# Antibody variants against a PVC group serine/threonine protein phosphatase

Target phosphatase sequence: MQEAKNTARSLVRLGYDGRVYKTFRGHLARERFEHEVRVLKYLEKQGCSFVPRVLEADPESLHLVTSNCGKRVDHLSEDKLRQIYAELEQYGVRHEDPYIRNVTYDARQGRFCLIDFEFATILDQPDLGPPPPEPDPADMGPRGW

Starting antibody Fv, with VH and VL each numbered sequentially: VH: QVQLQESGPGLVKPSETLSLTCTVSGFSLSRRGGHWVRQAPGKGLEWLGVITSRGDTFYNTPFTSRLTISVDTSKNQFSLKLSSVTAADTAVYYCARLSGPHGSHWGQGTLVTVSS VL: EIVLTQSPDFQSVTPKEKVTITCRASQSVYSALHWYQQKPDQSPKLLIKHASTLESGIPSRFSGSGSGTDFTLTINSLEAEDAATYYCQQSGTILGTFGQGTKLEIK

Co-folded model of the target and the binder:
Amino acid sequence: MQEAKNTARSLVRLGYDGRVYKTFRGHLARERFEHEVRVLKYLEKQGCSFVPRVLEADPESLHLVTSNCGKRVDHLSEDKLRQIYAELEQYGVRHEDPYIRNVTYDARQGRFCLIDFEFATILDQPDLGPPPPEPDPADMGPRGW
Amino acid sequence: QVQLQESGPGLVKPSETLSLTCTVSGFSLSRRGGHWVRQAPGKGLEWLGVITSRGDTFYNTPFTSRLTISVDTSKNQFSLKLSSVTAADTAVYYCARLSGPHGSHWGQGTLVTVSS
Amino acid sequence: EIVLTQSPDFQSVTPKEKVTITCRASQSVYSALHWYQQKPDQSPKLLIKHASTLESGIPSRFSGSGSGTDFTLTINSLEAEDAATYYCQQSGTILGTFGQGTKLEIK
């Protein structure tokens, strides 16, 4: 069974091989693709194990293949959400979209993970990446900070 | 070059507040958080808490009611206040950067003695 | 909260021998387990980060292994300067717990 996400900004598919296939499209698609790859590779170098690992990246098609970080979670306490996003900052990255929709649970590791780094900030290089989108009032649910 | 240096009184009376400041150079506290760790004489390392680059604080459970960590990013300093101290709070106090791309860095430590 | 239990608490060792120190976490810390060396009257010094990555400037006789709950620090061919107390520390949660320490002395 494959989980799919199909939005104006991306198409995400789950392969039977246990990999995640993401295609970037729409506004600033190239910048968002390049930045997500940059952030994920930076986090791998820092030893962060609770984010997707880049397996393949094709800049011509804006196609990214990553490891699977499990299924999105439906419910988390505000305190747990704060802790998860604060853990990421210890690796020098701020997610910038600190909501439950970006939290998954990876049963193999037995831990929560974070996904979708296209607007994240590498704190030592804060000018890299596309500008963050304007806040959507419909997305003002519980925050991780 | 990353450096951290603790400062503050070395003697505090019981029931009063222990107050220390860590002065940081070589990185910005607006980009990385800072940690406090202590070590009682002859004992092991005890993690006290962290303040993040956004100013959020997380404390070790036994200290949640007595510990306050704060930051002044304009001075690149972060501080510790531990209220209602007893002799059990006598320790060497370290400030540290425990995570980041370049490993960890520690201050030299400062002994705080709680005595009447 | 996560408790880190080291073994042994103390070990008297002969130079050039292999030393193994273990750290067991009460719940998984994944690979977010780090090893520190502390000599008397000094600040702790990072040896191994993320279970197995040797910190820059640390001699190659030090190595680390493990994941999840069971971790090992190995000193291959102990030198006299390795007499110290060794601590494991976890960052698998935001609360950075330390183990109780393992003291190594030279025979």

All structures and binding outcomes here are computed predictions, with no experiment to confirm them.

## VL CDR1 and VH CDR2

VL Ala32 makes only glancing contact with target Tyr91. Would VL Ala32→Tyr likely compromise the antibody's hold on the target?

Result: Yes, probably severely. No reliable binding arrangement emerges, perhaps because the large ring lacks room. The starting design remains the running best.

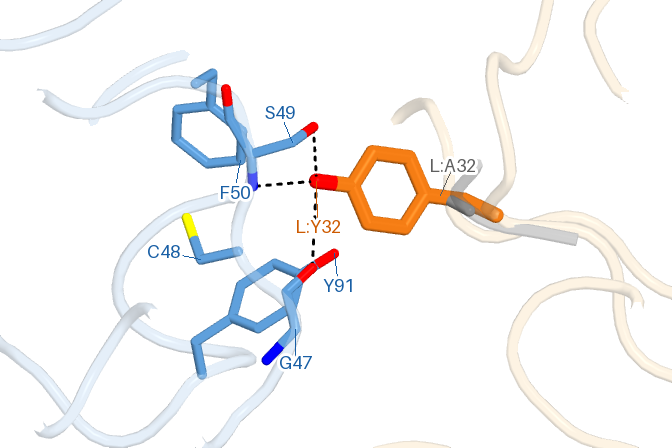
VL Ala32→Tyr near target Gly47 and Tyr91, with the old side chain gray, the new one orange and target residues blue. Dashes in these pictures mark polar contacts in a single prediction; the description keeps to bonds found in a majority of the models.

VH Val50 grazes target Gln90, while VH Arg54 rests against target Glu89, Trp145 and the like-charged Arg94. After VH Val50→Thr and VH Arg54→Asp, how well does the antibody bind?

Result: Probably far less well, so neither mutation is kept. The model cannot place this variant with confidence, and the effects of the two mutations cannot be separated.

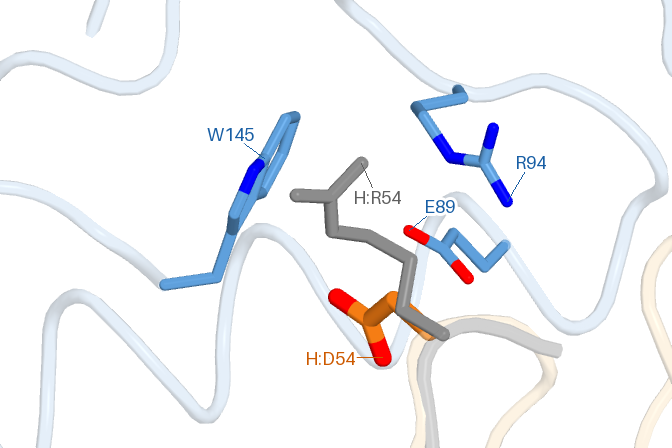
VH Arg54→Asp, overlaid on the earlier design's pose, with target Glu89, Arg94 and Trp145.

VH Arg54→Glu alone reverses the charge beside target Glu89, Arg94 and Trp145. In which direction does it shift affinity?

Result: Downward; affinity likely drops sharply, and arginine stays. Again the bound arrangement is uncertain. An acid might complement target Arg94, but it could also repel target Glu89.

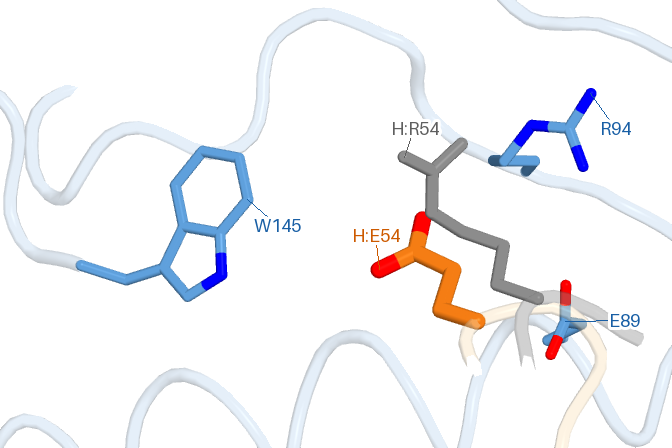
VH Arg54→Glu with target Glu89, Arg94 and Trp145.

## The VH loops around target Gln90

VH Ser99 lies against target Gln90 and hydrogen-bonds to its backbone. True or false: would the VH Ser99→Thr variant outperform the running best?

Result: False; the two are predicted to tie, and serine stays. Threonine only brushes target Gln90, and the contacts of VH Arg31 with target Leu123, VH Arg32 with target Tyr42 and VL His50 with target Gly47 disappear. New contacts may compensate: VH Pro101 meets target Gly92, VH His102 bonds to target Asp124, and VL His50 bonds to the backbone of target Gln46.

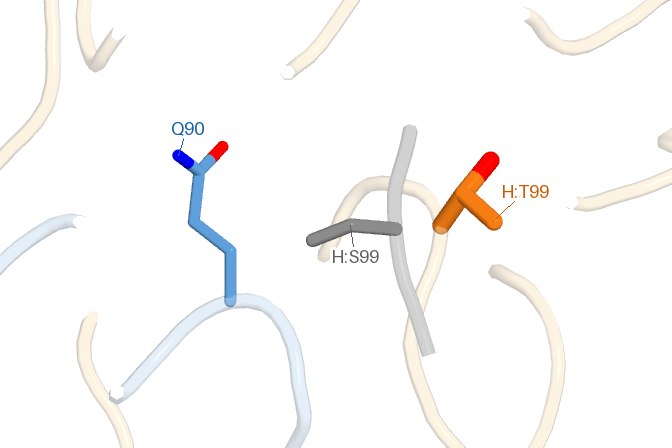
VH Ser99→Thr beside target Gln90.

VH Gly33 has no consistent contact with the target. Would VH Gly33→Leu likely compromise the antibody's hold?

Result: Unlikely; the hold would probably tighten greatly, and this variant becomes the running best. Leucine settles against target Glu89 and Gln90, plausibly filling empty space and steadying the loop. VH Ser53 gains a backbone hydrogen bond to target Glu89, VH Pro101 meets target Gln46, and VH His102 bonds to target Asp124. The links from VH Arg32 to target Tyr42 and VL His50 to target Gly47 are lost.

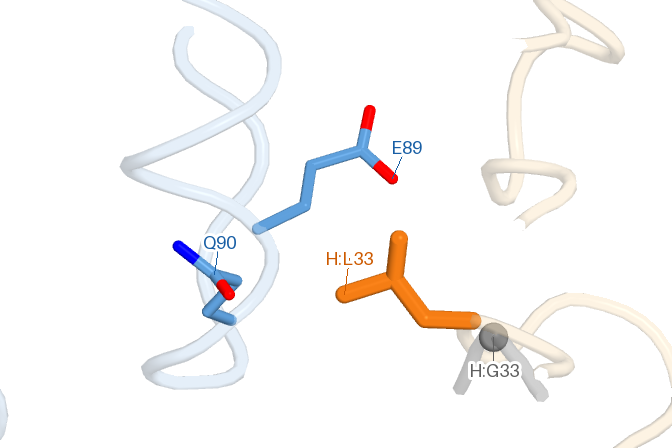
VH Gly33→Leu with target Glu89 and Gln90.

## The target helix from Arg82 to Tyr91 and its surroundings

VL Ile94 contacts target Gln83, Ala86 and Gln90, and its backbone hydrogen-bonds to target Glu87. After VL Ile94→Val, how well does the antibody bind?

Result: Probably less well, so isoleucine stays. Valine still reaches target Gln83 and Ala86 but loses the other contacts. One carbon smaller, it seems unable to cover the same stretch of helix.

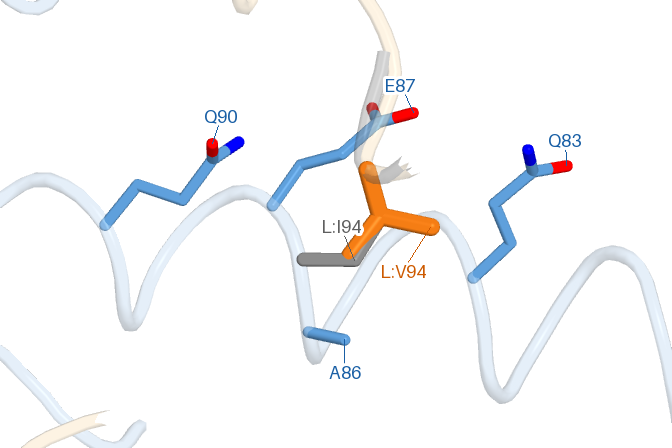
VL Ile94→Val with target Gln83, Ala86, Glu87 and Gln90.

VL Tyr30 leans on target Arg111. Which way does VL Tyr30→Gln shift affinity?

Result: Neither way; affinity is likely about unchanged, and tyrosine stays. Glutamine also lies against target Arg111, which gains a hydrogen bond with the VL Gly92 backbone. An aromatic ring appears optional here.

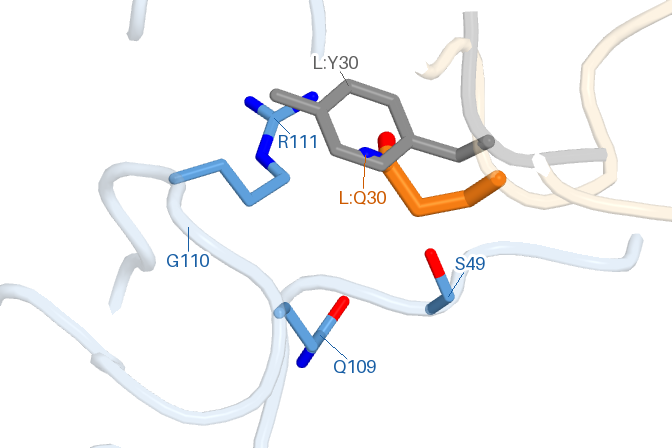
VL Tyr30→Gln near target Gln109, Gly110 and Arg111.

VH Phe58 covers target Arg82, Gln83 and Ala86. True or false: would the VH Phe58→Tyr variant outperform the running best?

Result: False; it is expected to underperform and is dropped. Tyrosine loses contact with target Arg82, while VL Ile94 loses its contact with target Gln83 and its bond to target Glu87. The added hydroxyl may disturb how both residues sit on the helix.

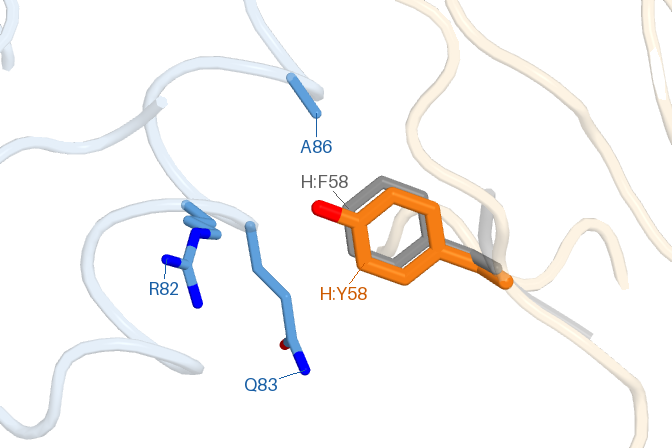
VH Phe58→Tyr with target Arg82, Gln83 and Ala86.

VH Ser53 hydrogen-bonds to target Glu89 and Arg94, engaging the former through its backbone too. Would VH Ser53→Thr likely compromise the hold?

Result: Unlikely; the hold would probably tighten, making this the running best. Threonine preserves those bonds and adds packing against target Glu89. Its methyl group likely improves the fit without sacrificing the hydroxyl.

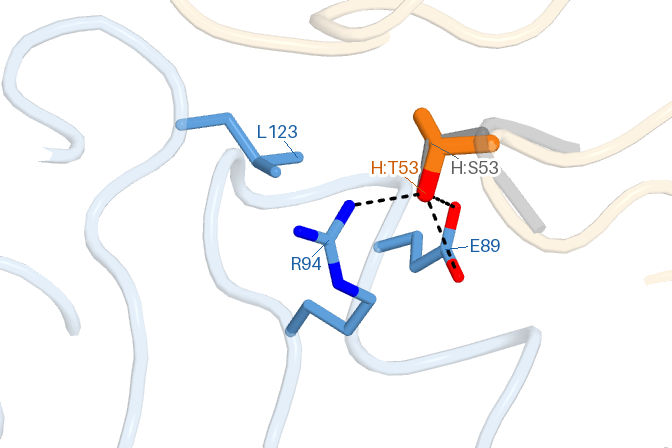
VH Ser53→Thr with target Glu89, Arg94 and Leu123.

VL Ile94 now touches target Ala86 and Gln90 and retains its backbone bond to target Glu87. After VL Ile94→Pro, how well does the antibody bind?

Result: Probably far less well, and the mutation is set aside. Proline contacts target Gln83 and Glu87 instead, and the backbone bond disappears, consistent with proline's missing amide hydrogen. VL Ser91 also loses its backbone bond to target Gln90, suggesting a shifted loop.

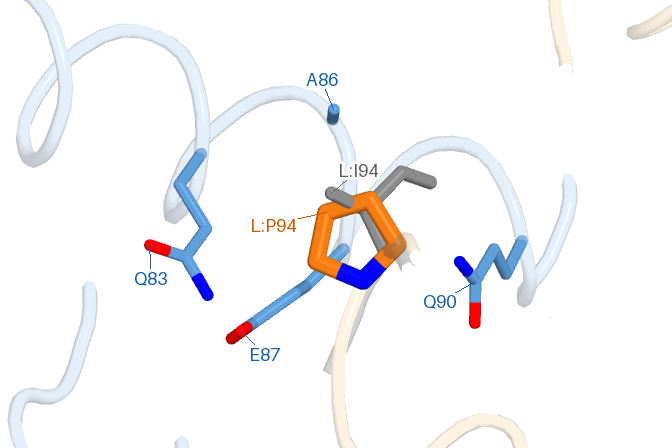
VL Ile94→Pro with target Gln83, Ala86, Glu87 and Gln90.

VH Thr53 nestles against target Glu89, bonding to it and to target Arg94. In which direction does VH Thr53→Arg shift affinity?

Result: Downward; affinity likely falls steeply, so threonine stays. The model yields no dependable complex. Arginine may be too long for this site, and target Arg94 could repel it.

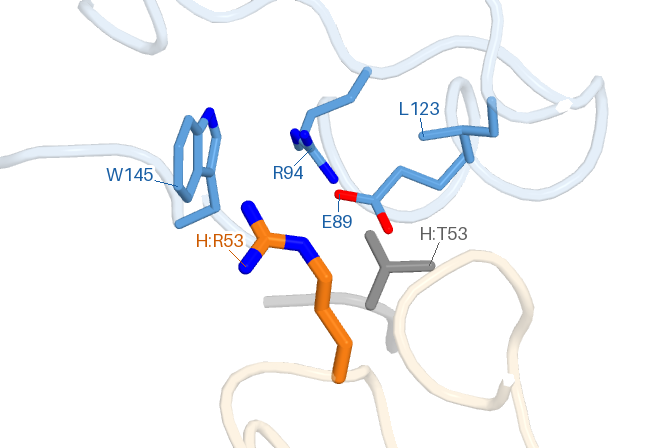
VH Thr53→Arg with target Glu89, Arg94, Leu123 and Trp145.

VL Ile94→Gly removes the side chain that touches target Ala86 and Gln90. True or false: would this variant outperform the running best?

Result: False; it is predicted to fall far behind and is not kept. Glycine retains the backbone bond to target Glu87, but the packing goes, as does the bond from VL Ser91 to target Gln90. New contacts from VH Thr52 to target Ala86 and VL Tyr30 to target Gln109 do not make up the loss. Together, the valine, proline and glycine variants suggest that isoleucine's bulk and shape matter.

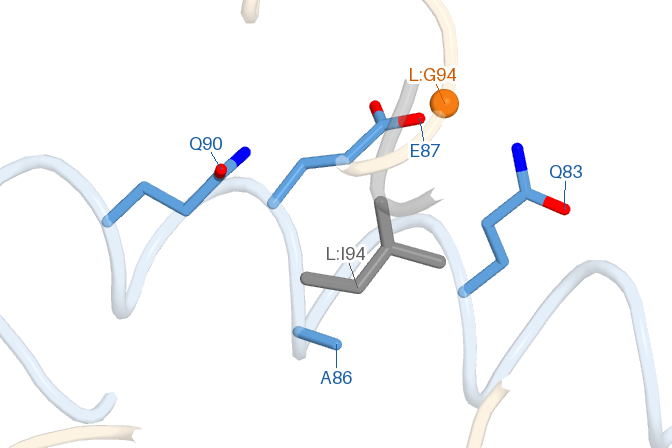
VL Ile94→Gly with target Gln83, Ala86, Glu87 and Gln90.

## The VH loops and neighboring VL CDR3

VH Arg32 forms a salt bridge with target Asp124, and VH Gly100 skims target Gln90. Would VH Arg32→His with VH Gly100→Ile likely compromise the hold?

Result: Unlikely; the hold would probably tighten, and both mutations enter the running best. Histidine scarcely reaches target Asp124, but isoleucine lies against target Gln46 and Tyr91 and makes a backbone-to-backbone hydrogen bond with target Gln90. The VH Ser30 backbone bonds to target Arg94, and VL His50 meets target Gly47 and bonds to target Tyr91, while VH Leu33 leaves target Gln90. The new contacts may outweigh the lost salt bridge, though neither mutation can be credited alone.

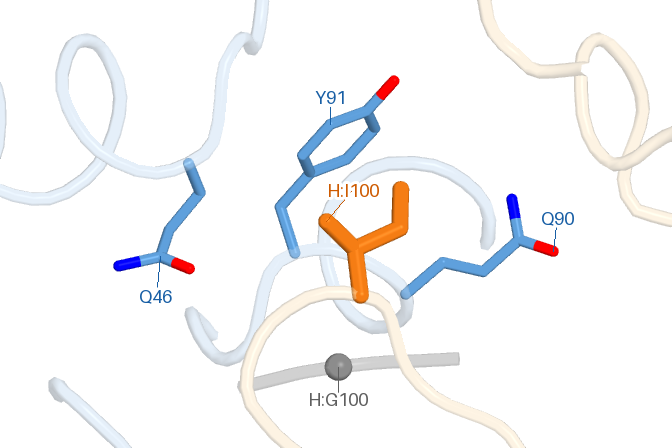
VH Gly100→Ile with target Gln46, Gln90 and Tyr91.

VH Arg54 now rests on target Arg94 and Pro98, and VH Asp56 sits against target Arg82 in a salt bridge. After VH Arg54→Thr and VH Asp56→Glu, how well does the antibody bind?

Result: Probably about as well as before, and neither is carried forward. Threonine keeps only the contact with target Arg94, while glutamate preserves the salt bridge and reaches target Trp145. In this pairing, VH position 54 seems not to need a positive charge.

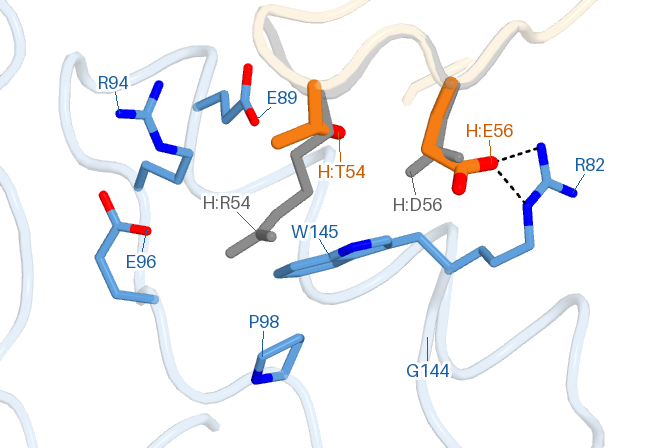
VH Arg54→Thr and VH Asp56→Glu near target Arg82, Arg94, Pro98 and Trp145.

VH Ile100 contacts target Gln46, Gln90 and Tyr91, whereas VL Thr93 just grazes target Glu87 and Gln90. Which way do VH Ile100→Val and VL Thr93→Ser together shift affinity?

Result: Neither way; affinity likely changes little, and the running best stands. Both smaller residues reproduce the earlier contacts, suggesting that the trimmed carbons contribute little.

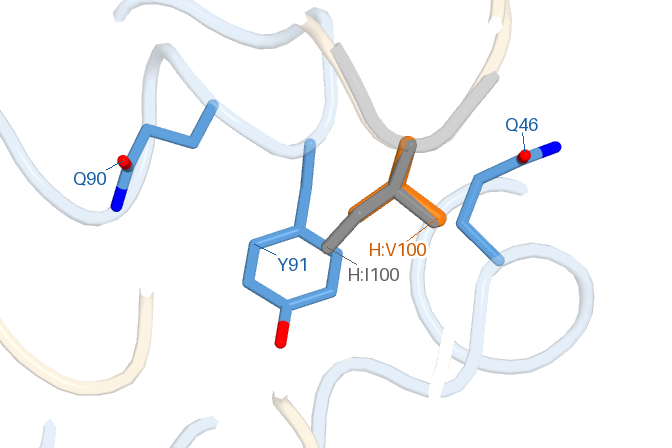
VH Ile100→Val with target Gln46, Gln90 and Tyr91.

VH Pro101 presses against target Gln46 and Tyr91. True or false: would the VH Pro101→His variant outperform the running best?

Result: False; it would probably underperform, so proline stays. Histidine touches and hydrogen-bonds to target Gln46 but loses target Tyr91. VH Ile100 also loses its contact with target Gln46 and its backbone bond with target Gln90. Proline's rigid ring may hold its neighbor in position.

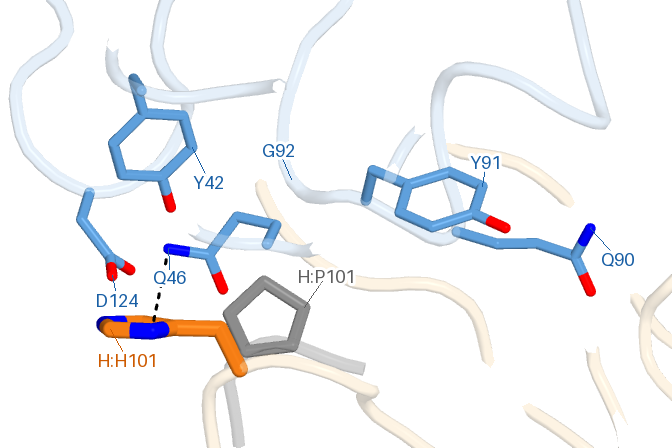
VH Pro101→His near target Gln46, Gln90 and Tyr91.

## The whole interface

The overall best design carries VH Arg32→His, VH Gly33→Leu, VH Ser53→Thr and VH Gly100→Ile. Its interface is modeled with confidence, and it is predicted to bind far better than the start.

Final sequence: VH: QVQLQESGPGLVKPSETLSLTCTVSGFSLSRHLGHWVRQAPGKGLEWLGVITTRGDTFYNTPFTSRLTISVDTSKNQFSLKLSSVTAADTAVYYCARLSIPHGSHWGQGTLVTVSS VL: EIVLTQSPDFQSVTPKEKVTITCRASQSVYSALHWYQQKPDQSPKLLIKHASTLESGIPSRFSGSGSGTDFTLTINSLEAEDAATYYCQQSGTILGTFGQGTKLEIK

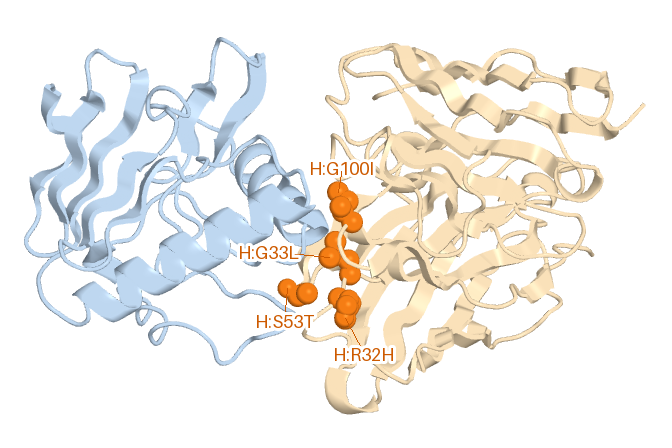
The final complex, with the target pale blue, the antibody pale orange and side chains that differ from the start as orange spheres.

The predictions favor close nonpolar packing along the target helix from Arg82 to Tyr91: leucine at VH 33, phenylalanine at VH 58 and isoleucine at VL 94. Against target Gln46 and Tyr91, they favor a branched hydrophobic residue at VH 100, either isoleucine or valine, followed by VH Pro101.

Among polar contacts, they favor a small hydroxyl side chain at VH 53, preferably threonine, for target Glu89 and Arg94. Either acid at VH 56 can pair with target Arg82, and VL 30 accepts tyrosine or glutamine against target Arg111.

They argue against a bulky ring at VL 32, arginine at VH 53, an acid at VH 54 and an added hydroxyl at VH 58. They also disfavor shrinking VL Ile94, and loop mutations that break the backbone hydrogen bonds to target Glu87 and Gln90.